# Binder edits against hydrogenase maturation factor HypA

The target is hydrogenase maturation factor HypA from Desulfuribacillus.

Target sequence: MHELSVMSGIIDVVSNSARENGIEKVKKVRLIVGQMSNALPDALQMGFEMLKETGPFTEDAVLEIEFIKTTVKCLDCEYEYHPEEGYIFTCPTCKSIRTEVIDGEQLYVDYYEGDESHDS

Starting minibinder sequence: FRELMARLSPEQQELFRRILRAARRKRAEIAGAAVESIEAALDVEGRLSVTLTVRRRNGGIVEITISANPSEKLVSRVRPLRLPAGALQ

The two are predicted to dock like this:
């Protein structure tokens, strides 16, 4: 499953960062996921639950996802729209195929959180 | 920090001291990286926090925010601001 490979990479990034920054246990990961990333949020959630024990996560750790719709701009009439699917975007106003994706390609860790190790 | 401390209740002052101690320990733990700034904030909800801005040797920038409500455990939030080349995907 594509999302399992994506999640494995995310867990590796979080694990390395947590080690570098002195976070022993991670309780929350927040992702920004664009529609054009081709990673489905529900599949990412399932992948997180399947792979969670391989990382520095508490048993009750959660994955939070912010989903970003694809936004396309027509280069001929400057109309901005959200296409439903596909990779060839026809402007609904002027039918031009001269378009530019201006949002929706993200896939990254926004932040993660854990308890502070040495709270006194 | 003096101006902020003067605005706090005694309970908030004790929480702030806890957060500052945690921030100093965190700075010591990551001494191999450059801590470029340490900033404190009190938000509109009354939540106190201290944020360390950390530059890694590879040029990556990370914000580490330590916070809590009174009588709760301290939480560290780590936010990558600039990732090393090829770090994701």
């Amino acid at each position: 499953m594509h999302e399992l490979s994506v999640m494995s990479g995310i867990i590796d990034v979080v694990s390395n960062s947590a080690r570098e920054n002195g976070i022993e246990k991670v309780k929350k990961v927040r992702l920004i996921v664009g529609q054009m990333s081709n990673a489905l949020p529900d599949a990412l959630q399932m992948g997180f639950e399947m792979l969670k024990e391989t990382g520095p996560f508490t048993e009750d750790a959660v994955l939070e996802i912010e989903f970003i719709k694809t936004t396309v701009k027509c280069l001929d009439c400057e109309y901005e729209y959200h296409p439903e699917e596909g990779y060839i975007f026809t402007c609904p106003t002027c039918k031009s195929i001269r378009t530019e994706v201006i949002d929706g390609e993200q896939l990254y860790v926004d932040y993660y959180e854990g308890d502070e190790s040495h709270d006194s | 920090f003096r101006e902020l401390m003067a605005r706090l209740s005694p309970e908030q002052q004790e929480l702030f001291r806890r957060i500052l101690r945690a921030a100093r320990r965190k700075r010591a733990e990551i001494a191999g990286a450059a801590v470029e700034s340490i900033e404190a904030a009190l938000d509109v909800e009354g939540r106190l926090s201290v944020t360390l801005t950390v530059r890694r040797r590879n040029g990556g920038i990370v914000e580490i925010t330590i916070s809590a409500n009174p009588s709760e455990k301290l939480v560290s939030r780590v936010r990558p601001l600039r990732l090393p080349a090829g770090a994701l995907q």

Every structure and outcome here is a computer prediction, and none is measured in a laboratory.

## Trial 1: binder positions 56 and 79

Leucine in place of Arg56 and methionine in place of Arg79 are predicted to diminish binding. Arg56, on the binder's second strand, forms a salt bridge with target Glu20 and hydrogen-bonds to its backbone and to Asn21, whereas leucine only grazes them. On the fourth strand, methionine keeps Arg79's contact with target Tyr111 but loses its salt bridge to Asp110. Uncharged side chains probably serve these acidic sites poorly, and the starting design stays.

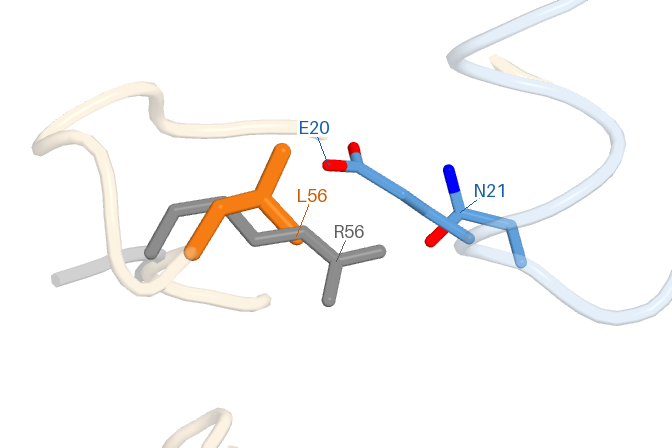
Leucine in place of Arg56 near Glu20 and Asn21, with the old side chain gray, the new one orange and target residues blue. Each close-up shows one of several predicted models, with close polar atoms joined by dashes; a bond that most other predictions lack is treated as absent in the text.

## Trial 2: binder positions 78 and 89

With phenylalanine in place of Val78 and aspartate in place of Gln89, predicted affinity decreases sharply. Val78 lies against target Tyr112 and pairs with its backbone, while Gln89, in a loop, has no lasting target contact. The variant cannot be placed reliably. An aromatic ring may crowd the paired strands, though the aspartate could also contribute.

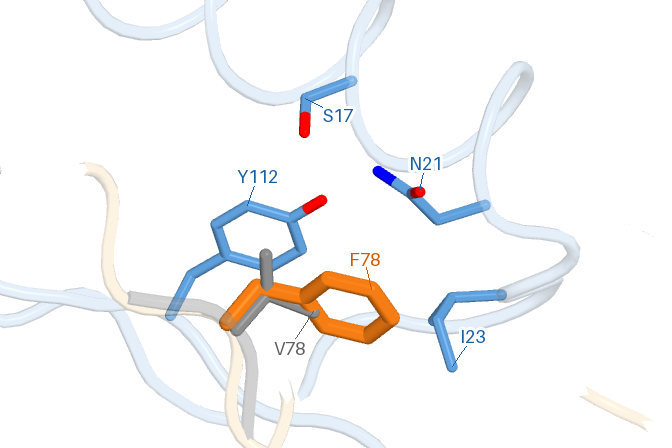
Phenylalanine in place of Val78, with target Ser17, Asn21, Ile23 and Tyr112.

## Trial 3: binder positions 22, 76 and 77

Lysine in place of Ala22, asparagine in place of Ser76 and lysine in place of Arg77 give a much poorer predicted binder. Ala22, on the second helix, only brushes target Glu116. Ser76 hydrogen-bonds to that glutamate, and Arg77 bridges to target Glu113 while lying against Tyr111 and hydrogen-bonding to it. Lysine keeps the charge but lacks arginine's flat guanidinium group, which may matter, although no trustworthy model of the complex emerges.

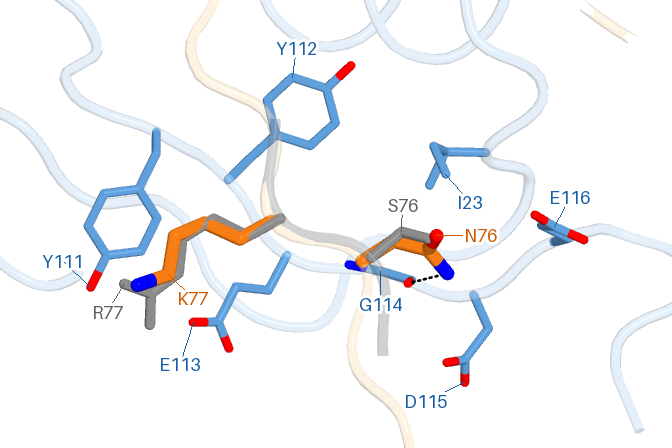
Asparagine in place of Ser76 and lysine in place of Arg77, with target Tyr111, Glu113, Gly114 and Glu116.

## Trial 4: binder positions 26 and 77

Asparagine in place of Lys26 and tyrosine in place of Arg77 are predicted to destabilize the complex severely. Lys26 reaches from the second helix to target Glu116 and the backbone of Asn21 and Gly22. Both replacements are neutral, so neither could keep its predecessor's salt bridge, to Glu116 or Glu113. That is a plausible cause, but the variant's placement is uncertain.

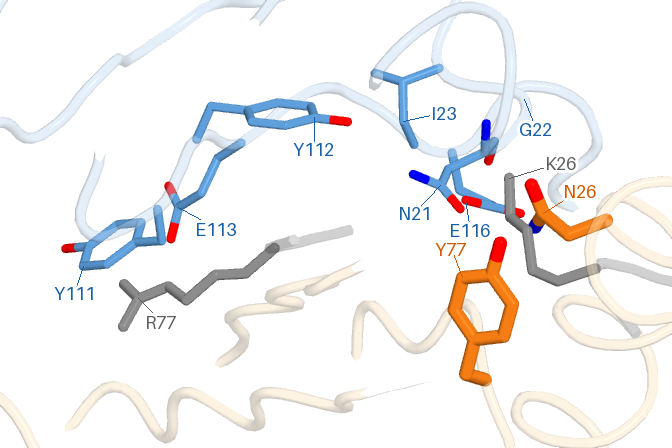
Asparagine in place of Lys26 and tyrosine in place of Arg77, overlaid on the earlier pose near target Asn21, Tyr111, Glu113 and Glu116.

## Trial 5: binder positions 76 and 78

The variant with alanine in place of Ser76 and isoleucine in place of Val78 underperforms in silico. Backbone pairing with target Gly114 and Tyr112 survives, and the larger isoleucine also touches Asn21 and Ile23. However, the serine's hydrogen bond to target Glu116 disappears, and binder Glu29 now lies near that same acid. The added packing does not secure a gain, and neither edit can be blamed alone.

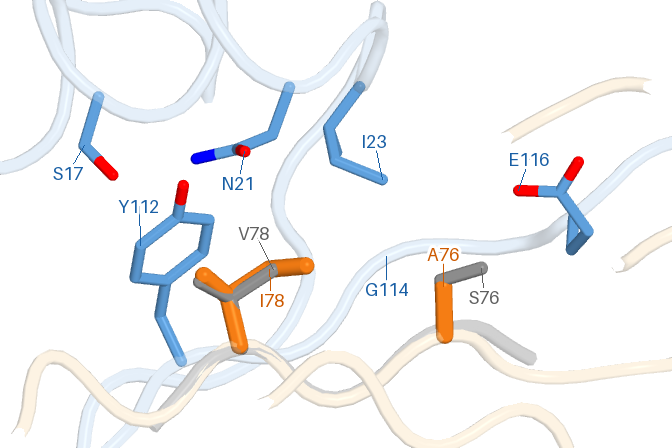
Isoleucine in place of Val78 and alanine in place of Ser76, with target Asn21, Ile23, Tyr112, Gly114 and Glu116.

## Trial 6: binder positions 74 and 87

Predicted affinity decreases with isoleucine in place of Leu74 and arginine in place of Ala87. Isoleucine preserves backbone pairing with target Glu116 but gives up both packing and a hydrogen bond with Asp119. The loop arginine merely skims target Glu105 to Leu107. Branching closer to the backbone may make isoleucine a poorer fit against the target's tail.

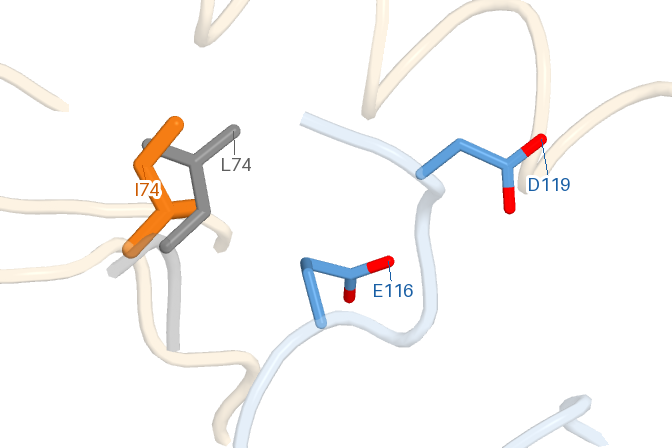
Isoleucine in place of Leu74, with target Glu116 and Asp119.

## Trial 7: binder positions 25, 64 and 79

Asparagine in place of Arg25, alanine in place of Ile64 and tyrosine in place of Arg79 are predicted to diminish binding greatly. Helical Arg25 hydrogen-bonds to target His118 and Ser120, and Ile64, on the third strand, rests against target Asn21. The edits shorten both side chains and remove the charge facing target Asp110. With no dependable pose, their separate effects remain unknown.

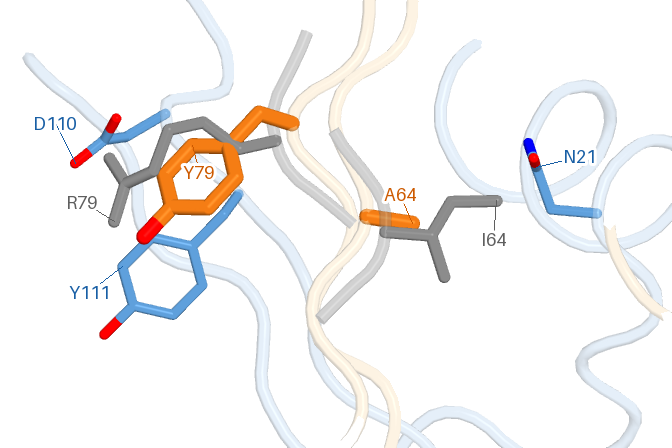
Tyrosine in place of Arg79 and alanine in place of Ile64, with target Asn21, Asp110 and Tyr111.

## Trial 8: binder positions 22 and 73

Arginine in place of Ala22 and glutamine in place of Lys73 leave predicted affinity about unchanged. The arginine gains a salt bridge to target Glu116, while the glutamine forfeits one to Asp115. Binder Leu74 also loses hold of target Asp119. Gains and losses may cancel, and the starting design remains the best design so far.

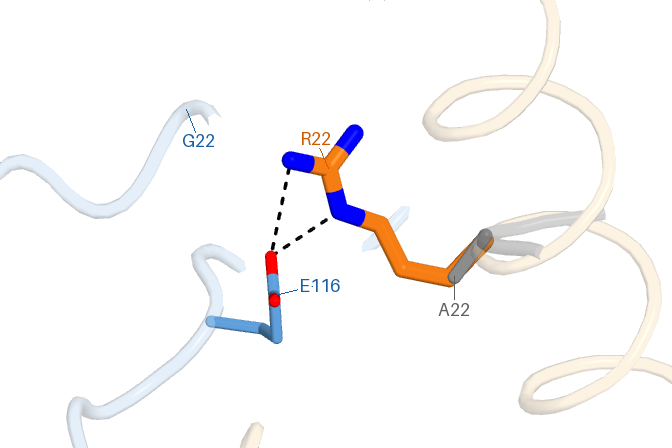
Arginine in place of Ala22, with target Gly22 and Glu116.

## Trial 9: binder positions 74 and 75

Phenylalanine in place of Leu74 and isoleucine in place of Val75 make a poorer predicted binder. Isoleucine lies against target Glu113 just as valine does. The phenylalanine touches target His118 instead of Asp119, while binder Arg18 loses its salt bridge to Asp119 and Arg25 its packing against His118. The ring seems to disturb how the tail meets the binder's helix.

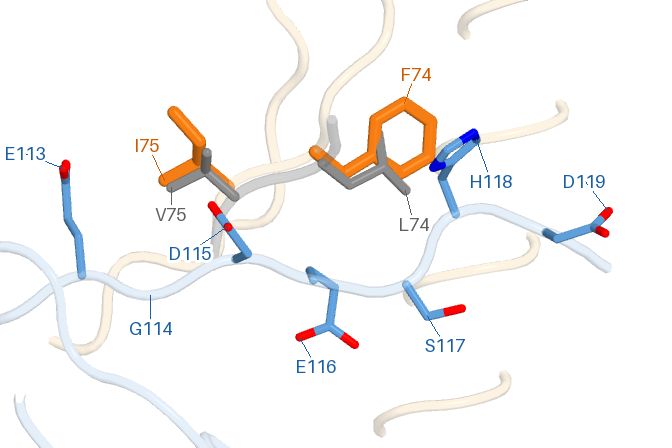
Phenylalanine in place of Leu74 and isoleucine in place of Val75, with target Glu113, Glu116, His118 and Asp119.

## Trial 10: binder positions 56, 77 and 79

With lysine in place of Arg56, methionine in place of Arg77 and lysine in place of Arg79, the design underperforms badly in silico. These arginines pair with target Glu20, Glu113 and Asp110, respectively. The lysines retain positive charge, yet no convincing arrangement is found. Arginine's reach and multiple hydrogen-bond donors may matter, or the neutral methionine may account for the loss.

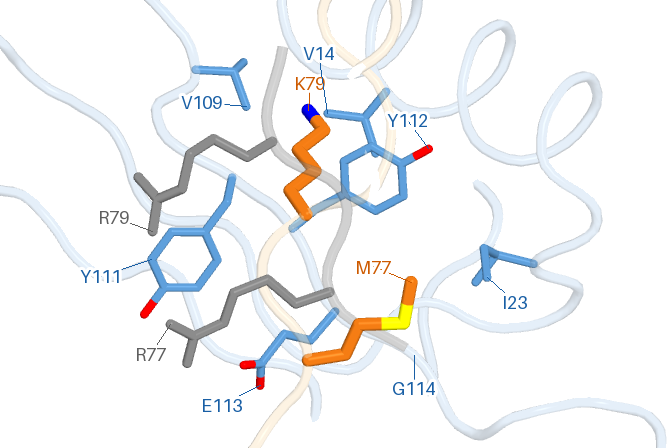
Methionine in place of Arg77 and lysine in place of Arg79, overlaid on the earlier pose near target Val109, Tyr111, Tyr112 and Glu113.

## Trial 11: binder positions 64, 80 and 88

Asparagine in place of Ile64, methionine in place of Pro80 and methionine in place of Leu88 are predicted to destabilize the complex. Unlike proline, Met80 has a backbone NH, and it pairs with target Asp110 while touching Val13, Val109 and Tyr112. Met88 makes only glancing contact. Meanwhile, Asn64 scarcely reaches target Asn21, and binder Arg56 loses its hydrogen bond there, which may outweigh the extended strand pairing.

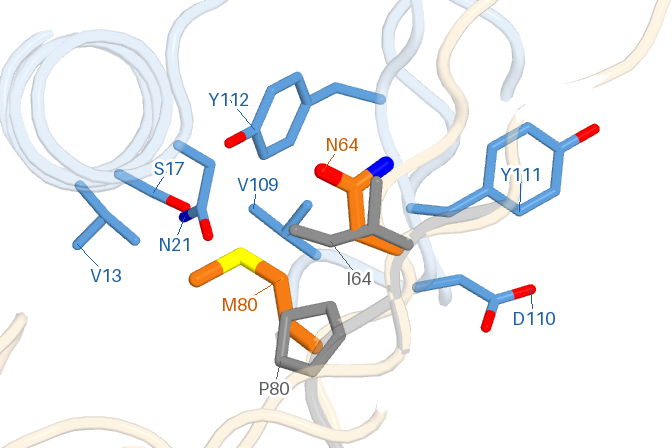
Methionine in place of Pro80 and asparagine in place of Ile64, with target Val13, Asn21, Val109, Asp110 and Tyr112.

## Trial 12: binder positions 74 and 75

Alanine in place of Leu74 and glutamate in place of Val75 are predicted to diminish binding. The small alanine keeps its contacts with target Glu116 but no longer reaches Asp119. The glutamate forms a salt bridge with target Lys27, yet also sits close to Glu113 and Asp115. Repulsion from these neighbors may cost more than the bridge supplies.

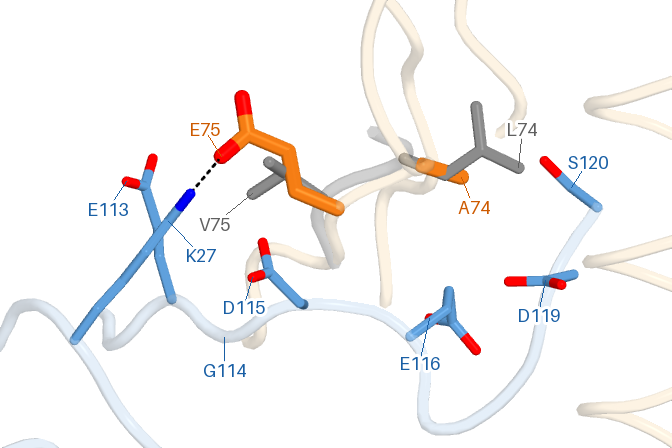
Glutamate in place of Val75 and alanine in place of Leu74, with target Lys27, Glu113, Asp115 and Asp119.

## Trial 13: binder positions 18 and 56

Predicted affinity decreases steeply with phenylalanine in place of Arg18 and lysine in place of Arg56. The phenylalanine makes no consistent target contact, so the helix loses its salt bridge to target Asp119, and binder Leu74 lets go of that residue too. Lys56 hydrogen-bonds to target Asn21 but keeps none of the arginine's contacts with Glu20. Charge alone appears insufficient at that site.

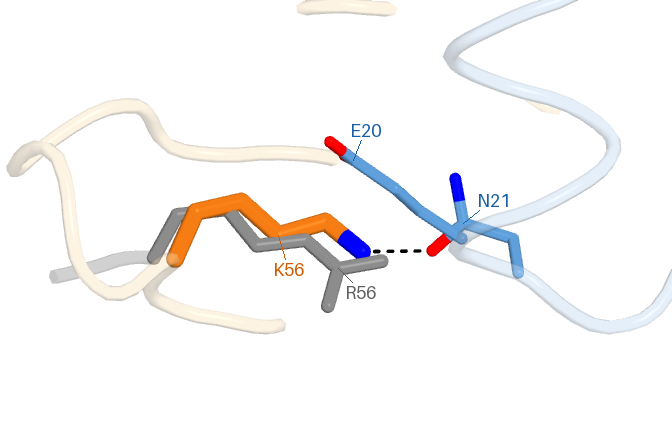
Lysine in place of Arg56, with target Glu20 and Asn21.

## Trial 14: binder positions 18 and 79

Glutamine in place of Arg18 and glutamate in place of Arg79 yield a far poorer predicted binder. The edits remove the positive partners of target Asp119 and Asp110, and put a negative charge where the binder faces Asp110. Unfavorable electrostatics is a likely explanation, although the modelled complex is too uncertain to show it.

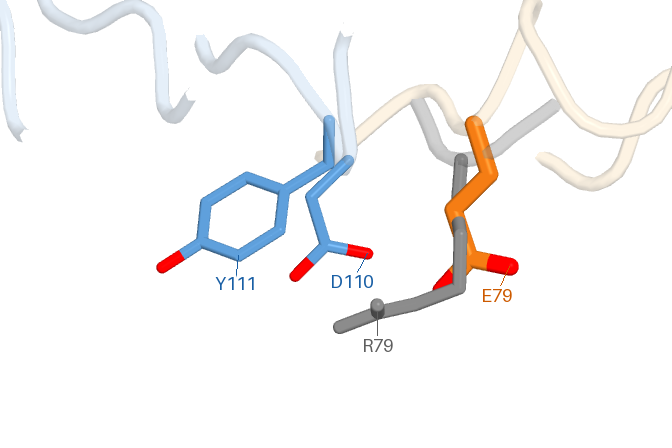
Glutamate in place of Arg79, with target Asp110 and Tyr111.

## Trial 15: binder positions 25 and 77

Valine in place of Arg25 and tyrosine in place of Arg77 are predicted to destabilize the complex strongly. Valine's side chain cannot hydrogen-bond to target His118 or Ser120. Tyrosine could in principle stack on target Tyr111, but offers no positive charge to Glu113. The variant finds no reliable binding position, so these explanations are tentative.

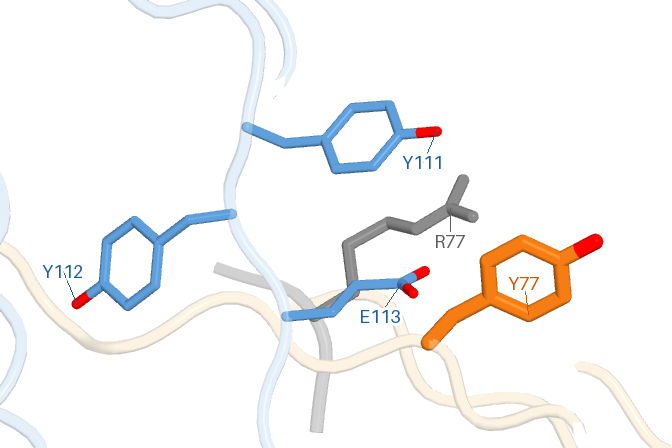
Tyrosine in place of Arg77, overlaid on the earlier pose near target Tyr111, Tyr112 and Glu113.

## Trial 16: binder positions 26 and 76

The variant with arginine in place of Lys26 and alanine in place of Ser76 outperforms the starting design in silico. Arg26 keeps the salt bridge to target Glu116 and the hydrogen bond to Asn21's backbone, drops the one to Gly22, and adds packing against Glu116 and His118. Ala76 trades a hydrogen bond to Glu116 for close contact. Binder Ala22 also settles against that glutamate, and binder Asn58 hydrogen-bonds to target Glu20, though Leu74 loses its hydrogen bond to Asp119.

Snugger enclosure of Glu116 may explain the gain. The same alanine appears in the unsuccessful trial 5, so it is no guarantee alone. Both edits are carried forward as the best design so far.

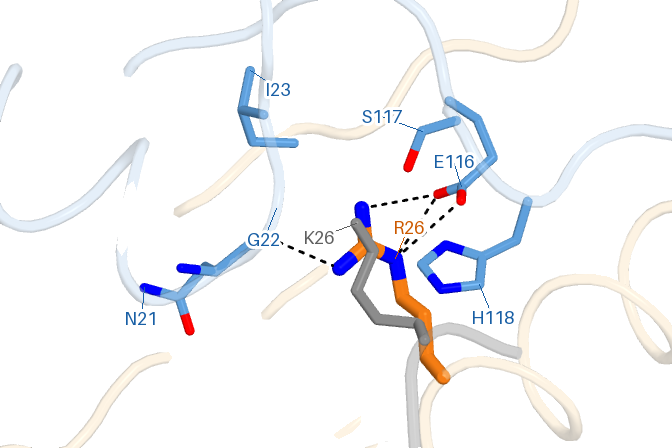
Arginine in place of Lys26, with target Asn21, Gly22, Glu116 and His118.

## Trial 17: binder positions 14, 69 and 80

Arginine in place of Glu14, aspartate in place of Asn69 and leucine in place of Pro80 are predicted to boost binding further. Positions 14 and 69 make no lasting target contact before or after. Leu80 keeps proline's contact with target Val109 and adds a backbone hydrogen bond to Asp110, as methionine does in trial 11, but here with Ile64 intact. Longer strand pairing is a plausible reason, though the leucine is not tested alone. All three edits join the best design so far.

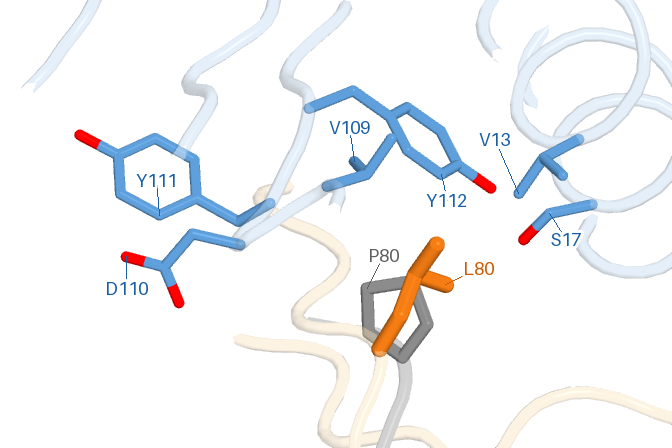
Leucine in place of Pro80, with target Val13, Val109, Asp110 and Tyr112.

## Trial 18: binder positions 66 and 79

Lysine in place of Ile66 and valine in place of Arg79 are predicted to diminish binding drastically relative to the trial 17 design. Ile66, on the third strand, rests against target Glu116. Lysine might complement that acid, but would add charge near binder Arg26, while valine cannot bridge to target Asp110. No well-defined complex is available to separate these effects, and both edits are dropped.

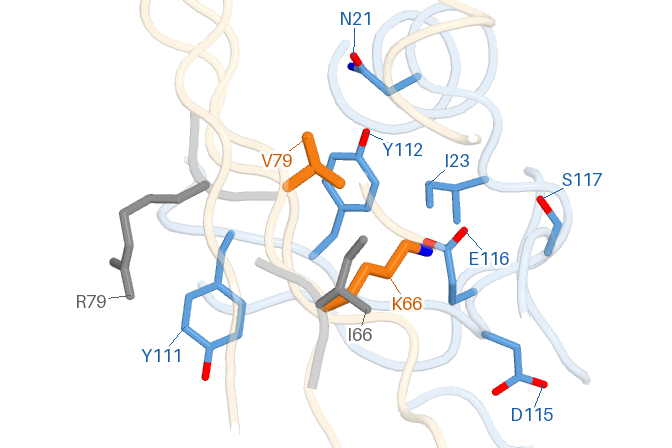
Valine in place of Arg79 and lysine in place of Ile66, overlaid on the earlier pose near target Tyr111, Tyr112 and Glu116.

## Trial 19: binder positions 25 and 79

With histidine in place of Arg25 and isoleucine in place of Arg79, predicted affinity decreases by a wide margin. The shorter histidine holds neither target His118 nor Ser120, and binder Ala22 and Glu29 also lose contacts with the tail. Ile79 touches target Ile23 instead of Asp110 and Tyr111, suggesting that the binder has shifted after losing two anchors. Neither edit is kept.

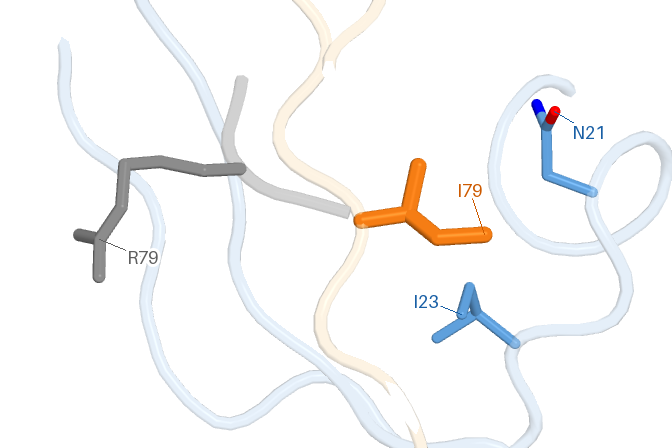
Isoleucine in place of Arg79 near target Asn21 and Ile23, with the old binder overlaid on the new pose.

## The final design

The best design overall comes from trial 17. It carries Arg14, Arg26, Asp69, Ala76 and Leu80, and is a far better predicted binder than the start, with a confidently modelled interface.

Final sequence: FRELMARLSPEQQRLFRRILRAARRRRAEIAGAAVESIEAALDVEGRLSVTLTVRRRNGGIVEITISADPSEKLVARVRLLRLPAGALQ

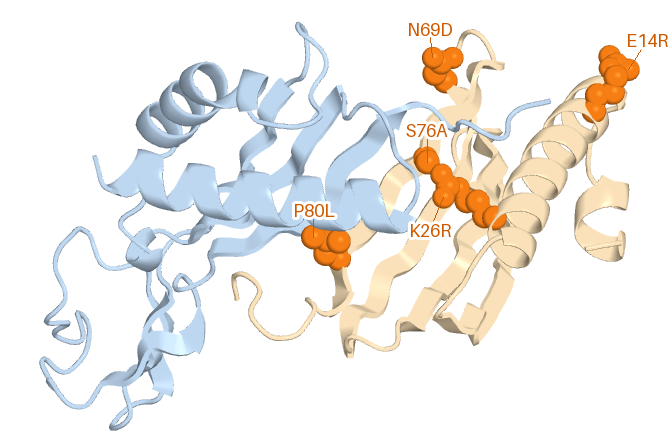
The whole final complex, with the target pale blue, the binder pale orange and side chains that differ from the start as orange spheres.

## What this target wants from a binder

The predictions favor a binder strand that pairs through positions 74, 76, 78 and 80 with the backbone of target Glu116, Gly114, Tyr112 and Asp110. The preferred combination is leucine at 74, small alanine at 76, compact valine at 78 and leucine at 80, where proline cannot donate a backbone hydrogen bond.

They also favor arginines facing the target's acids: binder Arg18 to Asp119, Arg26 to Glu116, Arg56 to Glu20, Arg77 to Glu113 and Arg79 to Asp110. Binder Arg25 holds the tail at His118 and Ser120, while Ile64 and Ile66 supply nonpolar support against target Asn21 and Glu116.

The predictions argue against replacing those arginines, even with lysine where it is tried, against acids at binder positions 75 and 79, and against aromatic rings at 74 and 78. Because every trial combines edits, these preferences are inferences, best supported where they recur, as at positions 25, 56, 74, 77 and 79.